# Fitting an antibody to a helical face of an RNase H domain

An antibody at this site has to cover exposed leucines, isoleucines and valines that lie among charged and polar side chains. Burying the greasy groups can pay well, but each polar neighbor stripped of water needs a new partner. The surface, mostly helical with strands and a short loop alongside, belongs to an RNase H type-1 domain-containing protein from Dipteronia. All structures and binding outcomes here are computer predictions based on how a model rates the interface, with nothing measured.

The target sequence, possibly one domain of the protein: MDTISTILLNLKESCSEVRQSKTLRLEDWVPPPFDSLKFNVDGSARGTPGPAGIGGVLRDYTGRLLCTFSNHIGIQDANTAEILAIARACELCVSRPELKDRDIAIVSDSKVAVSWVNNDEIGSLKHLQVIYDIRNLMRRLGSVSVSYSARAANFVADSLAKKGSDSGEVLLTWSNI

The starting antibody Fv: VH: QVQLVQSGAEVKKPGSSVKVSCKASGGTLRKDFFSWVRQAPGQGLEWMGWIILADGDTNYAQKFQGRVIITADESSNTAYMELNSLKSEDTAVYYCAKQGFPYEDDEDGLPGGALDIWGQGTMVTVSS VL: DIVLTQTPLSLPVSLGDQASISCRSSQSIQFFFISSNLHWYLQKPGQSPKLLIYKVSNRASGVPDRFSGSGSGTDFTLKISRVEAEDLGVYFCSQLYFGNTITFGAGTKLELK

This is the structural model for those sequences.
């Protein structure tokens, strides 16, 4: 069984046991408010720059898995990888009409990436364009936010990003929305 | 309405340095970046590096790493490019150019690395 | 660095001809469905380059609709539907792919036969 399949199996077990959350503390994941969605994302780079990957997992307020992704993104630095993970989540949400009117919280464990997306601060040139692309995508969504999440609460996305950096395999799965 | 005005032509000896200025006027430039692009006689365009005027963040092309220093003075809206250890092959027109933000409220977004405003160019001649 | 290869390097035309210039990148500069940061410039003799097309297919302000851009991934094309005298000069493509450096193609000289 490959690493991605193992991560997905563990995620399914974690989600199905959300109502007994005391035993699920390892991830420290908190579900979003009623009827909203949470998209955990992460980027990983081996070196600065080095082989890099992105990953993410979209779950509803019950912890039900709606989407997962994992991709290699070539040679990138860590900040670029983190921002591209947010960009991919935005793009995936835009690609699904049924997500257009939902409340979606995108969360990243990169304070720098979150700050650049949300604030007027000027980042480096190589990040400026993707930040504007993210904001344009967010304007096409009804209600979307980008915020910080501690790494312990972002373990599944981190694992998917690291798998993306190590593998040429592409993962994109959707459940019924 | 943004204009980029560069310092005048220079003649330099091999081994010396040159510092070219690029003053921006008109509009708000805080989020813009400024690139330096050179063109040797009869040759193509070669990107050297950029700076974000507001925070001084820079990035250099690998070919020029260690020889080029790009700086800025936000209070005067002026960027500078200094090229050290000049050789005859550094004879070129040096342009400053900035990424404009022709903002549209659609999915097309802002041009990424699209240099829409160019200075007039500064000829730097390196000869003994 | 991402290398941009332009073909042809010289394109002789008659006025009124359709012209087509190719720009090919050494690796994909397409991030999923986000338009590539692939731009086109025209430089006339003695002048600074001028932005013609940005993000593959968007005409810059004042650029006539006889210019169009297309492409994705590694392969990009600039087309001129009917060449006019003011279109003569050297065309450059450029790119900026997520955190990399800006690079230019070597140029395509559009000139009269």
């Amino acid at each position: 069984m490959d690493t991605i399949s193992t991560i997905l199996l563990n995620l399914k077990e974690s989600c199905s046991e959300v109502r007994q959350s005391k035993t699920l503390r390892l991830e420290d994941w908190v579900p979003p408010p009623f009827d909203s969605l949470k998209f955990n994302v992460d980027g990983s780079a081996r070196g600065t720059p080095g082989p890099a990957g992105i990953g993410g997992v979209l779950r509803d307020y019950t912890g039900r898995l709606l989407c997962t992704f994992s991709n290699h993104i070539g040679i990138q630095d860590a900040n670029t990888a983190e921002i591209l993970a947010i960009a991919r989540a935005c793009e995936l949400c835009v690609s699904r009409p049924e997500l257009k009117d939902r409340d979606i919280a995108i969360v990243s464990d990169s304070k720098v990436a979150v700050s650049w997306v949300n604030n007027d601060e000027i980042g480096s040139l190589k990040h400026l364009q993707v930040i504007y692309d993210i904001r344009n995508l967010m304007r096409r969504l009804g209600s979307v936010s980008v915020s910080y999440s501690a790494r312990a609460a972002n373990f599944v996305a981190d694992s998917l990003a690291k798998k993306g950096s190590d593998s040429g395999e592409v993962l994109l799965t959707w459940s019924n929305i | 309405q943004v204009q980029l005005v560069q310092s005048g032509a220079e003649v330099k000896k091999p081994g010396s340095s040159v510092k070219v200025s690029c003053k921006a006027s008109g509009g708000t430039l805080r989020k813009d970046f400024f690139s330096w692009v050179r063109q040797a006689p009869g040759q193509g365009l070669e990107w050297m590096g950029w700076i974000i005027l507001a925070d001084g963040d820079t990035n250099y092309a690998q070919k020029f790493q260690g020889r080029v220093i790009i700086t800025a003075d936000e209070s005067s809206n002026t960027a500078y490019m200094e090229l050290n250890s000049l050789k005859s092959e550094d004879t070129a027109v040096y342009y400053c150019a900035k990424q404009g933000f022709p903002y549209e409220d659609d999915e097309d977004g802002l041009p990424g690395g699209a240099l829409d405003i160019w200075g007039q160019g500064t000829m730097v001649t390196v000869s003994s | 660095d991402i290398v941009l290869t332009q073909t042809p390097l010289s394109l002789p035309v008659s006025l009124g001809d359709q012209a087509s210039i190719s720009c090919r990148s050494s690796q994909s500069i397409q991030f999923f469905f986000i338009s590539s940061n692939l731009h086109w410039y025209l430089q006339k003799p003695g002048q600074s380059p001028k932005l013609l097309i940005y993000k593959v297919s968007n005409r810059a302000s004042g650029v006539p609709d006889r210019f169009s851009g297309s492409g994705s991934g590694t392969d990009f094309t600039l087309k001129i539907s009917r060449v006019e005298a003011e279109d003569l000069g050297v065309y450059f493509c450029s790119q900026l792919y997520f955190g990399n450096t800006i690079t230019f193609g070597a140029g395509t000289k559009l000139e009269l036969k």

Numbering runs sequentially along each chain, without a standard antibody scheme. Each design is made from and compared with the template, meaning the best design so far.

## Light CDR3 and the heavy-chain loops

The first design is light Phe98→His, replacing a ring that rests on target Leu84 and Val130. The calculation disfavors it, and the antibody has no reliable placement. A smaller, more polar imidazole probably covers this hydrophobic patch less well.

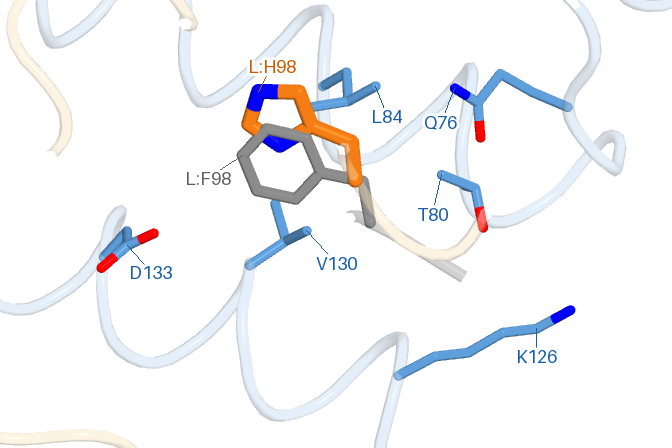
Light Phe98→His near target Leu84, Val130 and Asp133, with the old side chain gray, the new one orange and target residues blue. These views use one predicted model apiece and draw its polar contacts as dashes; the discussion ignores those that don't recur across predictions.

Next comes heavy Glu107→Asn + heavy Gly109→Ser + light Tyr97→Ser. Neither heavy residue has a lasting contact, and the tyrosine only grazes target Gln76. This design is inferior by the score, with an uncertain pose. So little direct contact is at stake that the interface offers no explanation.

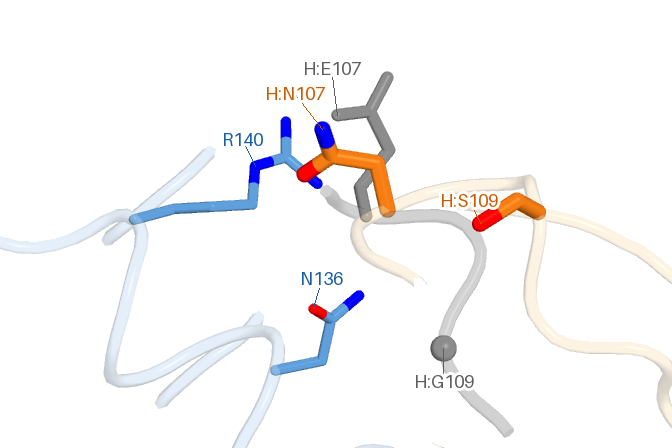
Heavy Glu107→Asn + Gly109→Ser, with target Asn136 and Arg140.

Heavy Asp57→Trp puts an indole where a small acid brushes target Gly123. It is disfavored by the calculation. No dependable pose emerges, so crowding against the target loop is only a guess.

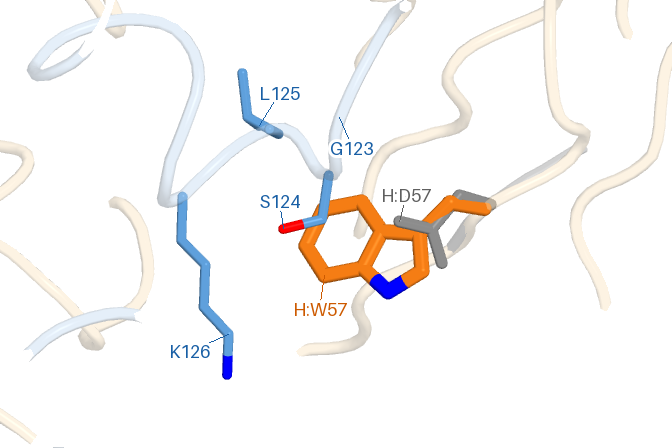
Heavy Asp57→Trp laid onto the template's pose, beside target Gly123 through Lys126.

Heavy Arg30→Leu removes a charge that just reaches target Ile122. The score is essentially unchanged, and the template stays. The pose is unresolved, but this peripheral position seems to gain nothing from a hydrophobic side chain.

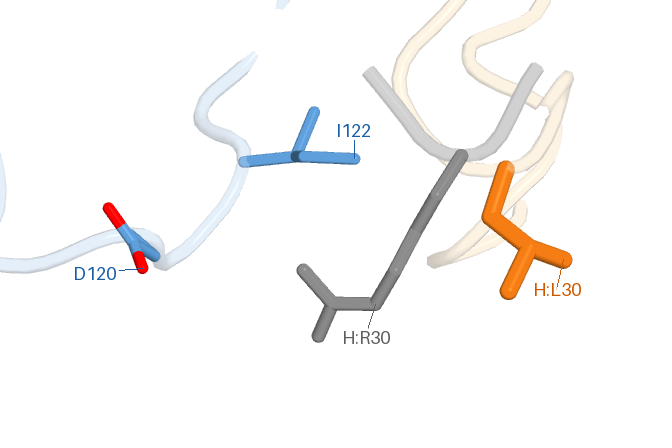
Heavy Arg30→Leu laid onto the template's pose, near target Asp120 and Ile122.

Heavy Lys31→Met + Ile52→Met + Leu110→Glu alters residues lying against target Ile122, Leu125 and Tyr132, respectively. The combination is inferior by the score and cannot be placed with confidence. A carboxylate in place of leucine could be costly against an aromatic ring, though either methionine may share the blame.

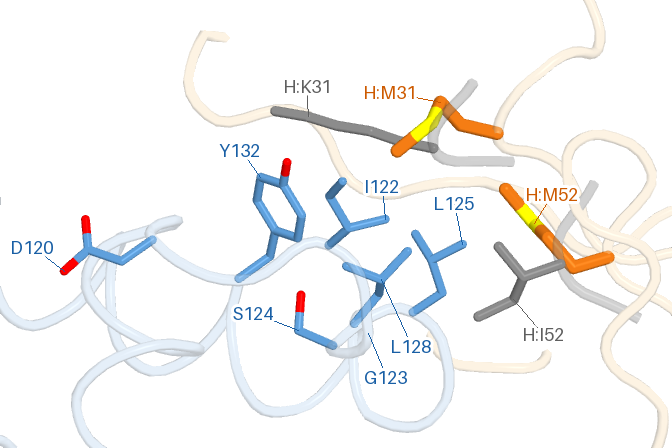
Heavy Lys31→Met + Ile52→Met, with target Ile122, Ser124 and Leu125.

Heavy Leu110→Phe changes that contact with target Tyr132 on its own. The calculation disfavors it, again without a trustworthy pose. With both an acid and a ring appearing in inferior designs, leucine's aliphatic shape may suit this spot in the starting antibody.

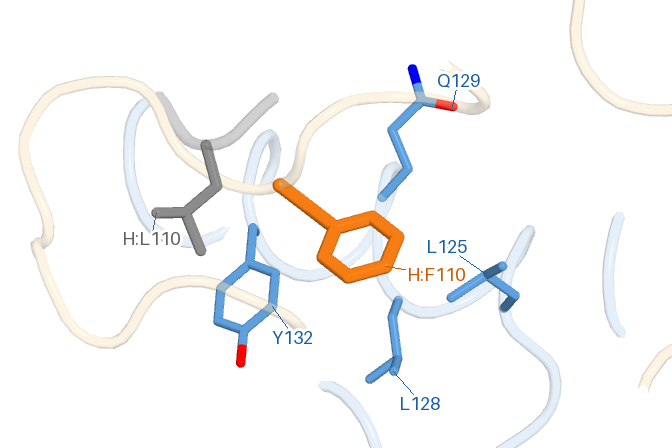
Heavy Leu110→Phe near target Leu128, Gln129 and Tyr132.

## Light CDR1 and target Glu91

In heavy Ala54→Leu + light Phe33→Asn + light Asn37→Phe, the alanine and asparagine being replaced merely skim target Ile122 and Gln129, respectively. Light Phe33 leans on target Glu91 and hydrogen-bonds to it through the backbone. The design is about level by the score and is not kept. Light Asn33 hydrogen-bonds to Glu91 and light Phe37 settles against Gln129, while heavy Leu54 finds no stable partner and light Ile34 loses its backbone bond to Glu91. Gains and losses may simply cancel.

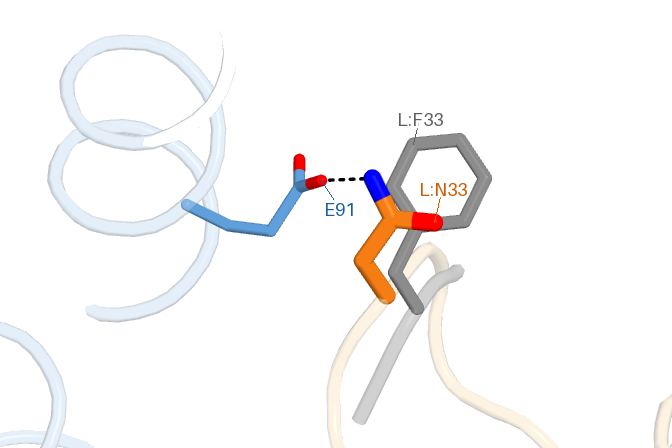
Light Phe33→Asn beside target Glu91.

Light Phe33→Arg replaces the same ring over target Glu91 with a long, basic side chain. It is strongly favored by the calculation and becomes the template. The arginine lies along Glu91 and forms a salt bridge with it, offering a charge that neither phenylalanine nor asparagine has. That pairing apparently outweighs the like charge of nearby target Arg88, as well as the loss of backbone hydrogen bonds from heavy Gly112 to target Gln129 and from light Ile34 to Glu91.

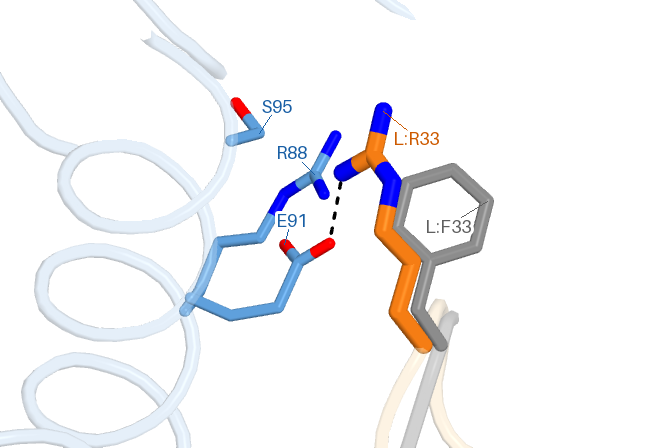
Light Phe33→Arg with target Arg88, Glu91 and Ser95.

## The helix bearing target Gln129 and the loop before it

Heavy Tyr103→Asn trims a ring that hardly meets target Tyr132. The calculation is indifferent, and the swap is dropped. The asparagine makes no persistent contact; elsewhere, heavy Ile52 picks up target Lys126 and heavy Phe33 slips off target Leu125. The tyrosine probably contributes little.

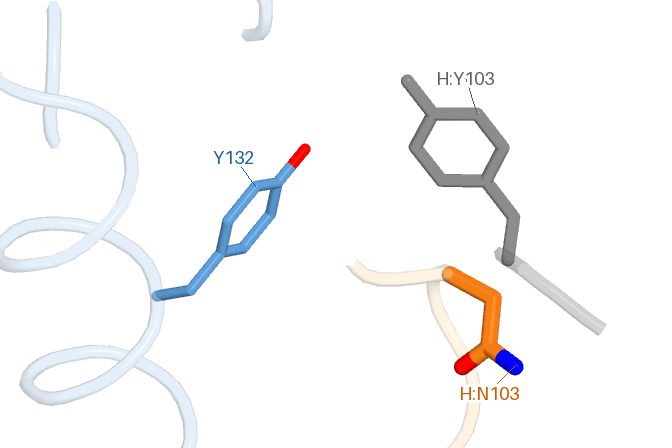
Heavy Tyr103→Asn near target Tyr132.

Light Phe98→Tyr adds a hydroxyl to a ring that, in this template, covers target Leu84, Gln129 and Val130 while its backbone bonds to target Gln76. The design is far superior by the score and is carried forward. Tyrosine keeps the packing and hydrogen-bonds to target Asp133, although the Gln76 bond goes. Heavy Gln99 also gains a hydrogen bond to Gln129. The position seems to want a full benzene ring, which histidine lacks, and to reward a donor at its tip that reaches the carboxylate.

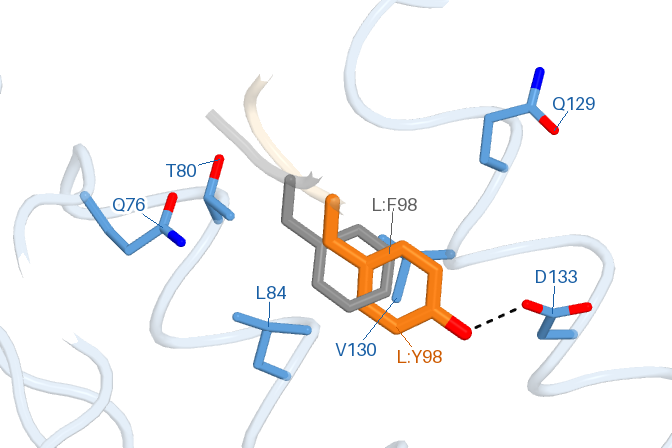
Light Phe98→Tyr among target Leu84, Gln129, Val130 and Asp133.

Heavy Ile51→Phe + Asp55→Asn + Phe101→Met spans two loops. The isoleucine only brushes target Leu125, the aspartate sits at the fringe of target Ile122 and Gly123, and the phenylalanine contacts target Leu128, Gln129 and Tyr132. The calculation favors this design, and all three swaps enter the template. Heavy Asn55 hydrogen-bonds to the backbone of Ile122 and Gly123, heavy Met101 retains only Leu128, and heavy Phe51 has no consistent contact. The amide is an attractive explanation, since it can donate to backbone carbonyls where a carboxylate cannot, but its effect is not isolated.

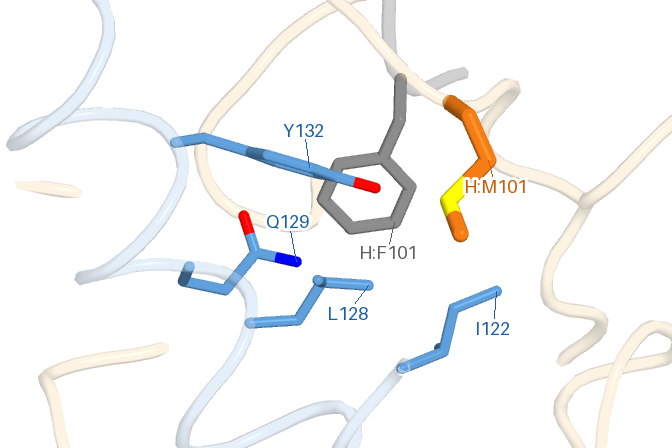
Heavy Phe101→Met with target Leu128, Gln129 and Tyr132.

## Packing around target Leu125, Gln129 and Asp133

Heavy Gly113→His + light Ile34→Arg + light Gly99→Ile enlarges three side chains. Heavy Gly113 bonds to target Gln129 through its backbone, light Ile34 rests on target Asp133 and Leu137, and light Gly99 lightly touches target Gln76, Thr80 and Lys126. The result is far inferior by the score, with no credible pose. The glycines may leave no room for side chains, or arginine may sit poorly on Leu137 despite the acid next door; the causes cannot be separated.

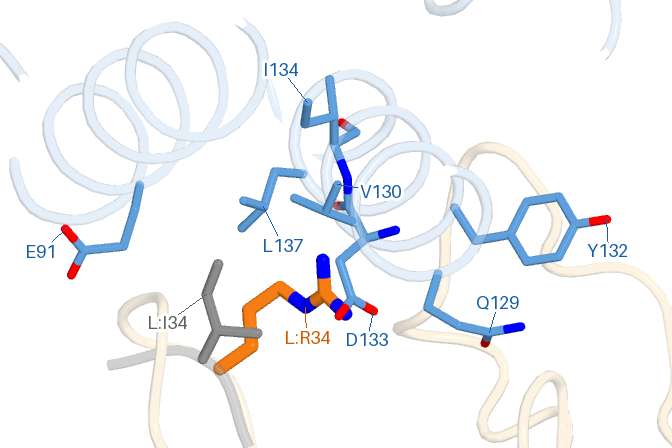
Light Ile34→Arg laid onto the template's pose, near target Glu91, Asp133 and Leu137.

Heavy Met101→Phe + heavy Pro111→Glu + light Tyr98→Phe restores two original rings and adds an acid. The methionine contacts target Leu128, the proline grazes target Gln129, and the tyrosine covers target Leu84 and Val130 while bonding to target Asp133. This is disfavored by the calculation. Light Phe98 keeps the packing and regains its backbone bond to target Gln76, but cannot bond to Asp133. Heavy Glu111 lies against target Tyr132, heavy Phe101 finds no firm contact, and heavy Gly113 loses its bond to Gln129. Given the earlier single swap at light 98, the missing hydroxyl probably accounts for some of the decline.

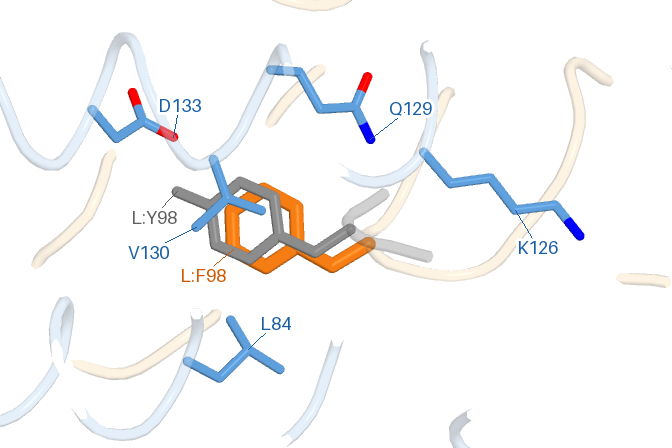
Light Tyr98→Phe with target Leu84, Val130 and Asp133.

Light Leu96→Tyr replaces a side chain nestled against target Leu125 and Gln129. The calculation strongly disfavors it. Tyrosine keeps only the Gln129 contact, and the disturbance reaches the other chain: heavy Ile52 leaves target Ser124, and heavy Asn55 loses its bonds to the backbone of target Ile122 and Gly123. The longer, rigid ring probably shifts the target loop away from heavy CDR2.

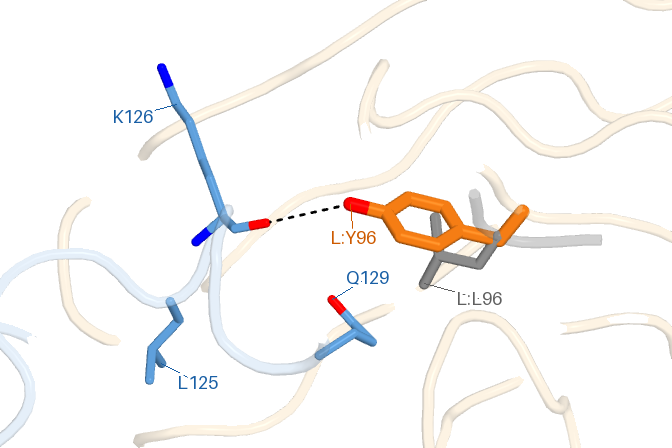
Light Leu96→Tyr beside target Leu125, Lys126 and Gln129.

Heavy Phe33→Trp + light Phe31→Leu + light Tyr98→Phe changes three aromatics. Heavy Phe33 sits on target Leu125, light Phe31 lies among target Ile54, Leu84, Ala87 and Arg88, and light Tyr98 links the Leu84 and Val130 patch to target Asp133. By the score the design is greatly inferior, and its pose is indeterminate. Losing the hydroxyl is an expected cost, while crowding by tryptophan or underfilling by leucine could add to it.

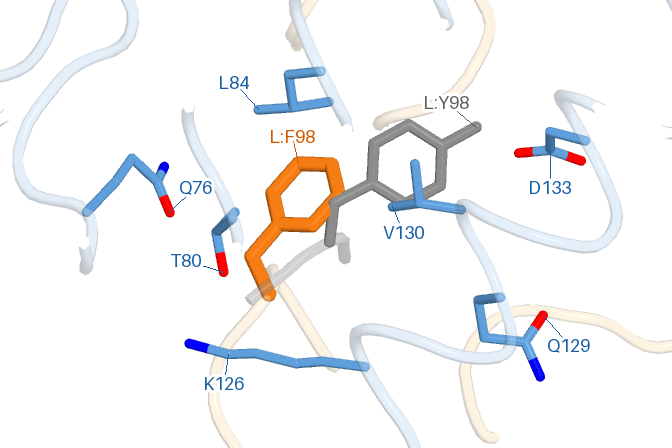
Light Tyr98→Phe near target Leu84, Gln129, Val130 and Asp133.

## The assembled interface

The best design carries light Phe33→Arg + light Phe98→Tyr + heavy Ile51→Phe + heavy Asp55→Asn + heavy Phe101→Met. It is far superior to the start by the score, and its interface is predicted with confidence.

Its sequence: VH: QVQLVQSGAEVKKPGSSVKVSCKASGGTLRKDFFSWVRQAPGQGLEWMGWFILANGDTNYAQKFQGRVIITADESSNTAYMELNSLKSEDTAVYYCAKQGMPYEDDEDGLPGGALDIWGQGTMVTVSS VL: DIVLTQTPLSLPVSLGDQASISCRSSQSIQFFRISSNLHWYLQKPGQSPKLLIYKVSNRASGVPDRFSGSGSGTDFTLKISRVEAEDLGVYFCSQLYYGNTITFGAGTKLELK

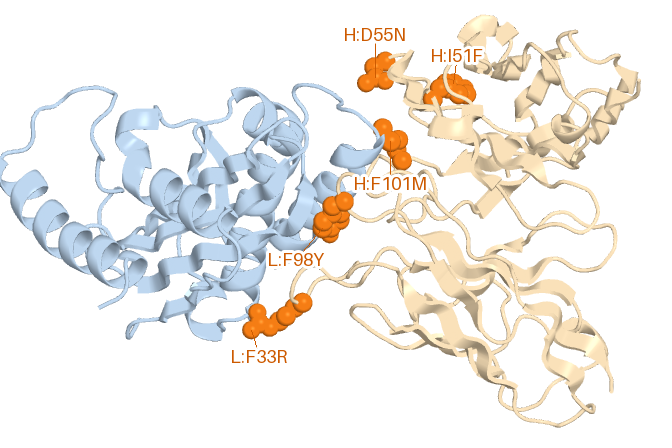
The final complex, with the target pale blue, the antibody pale orange and the side chains that differ from the start as orange spheres.

## What the target wants

The predictions favor hydrophobic cover with well-placed partners for the target's acids. The clearest preferences are arginine at light 33, pairing with target Glu91, and tyrosine at light 98, covering target Leu84 and Val130 while bonding to target Asp133. Light Lys55 also pairs with that aspartate.

Target Leu125 is enclosed by heavy Phe33, Trp50 and Ile52 and by light Leu96, where a compact aliphatic side chain is preferred to tyrosine. Light Phe31 and Phe32 provide aromatic cover around target Arg88, and light Ile34 meets target Leu137. Target Gln129 takes hydrogen bonds from heavy Gln99 and the backbone of heavy Gly112 and Gly113. An amide at heavy 55 appears to suit the target's loop backbone and methionine at heavy 101 to suit target Leu128, though both are supported only in combination.

The calculation argues against histidine or a return to phenylalanine at light 98, and against bulky rings at light 96 and, in the starting antibody, heavy 57 and 110. Enlarging the interface glycines or shrinking light Phe31 looks risky on less direct evidence, while the swaps at the peripheral heavy 30 and 103 bring no predicted gain.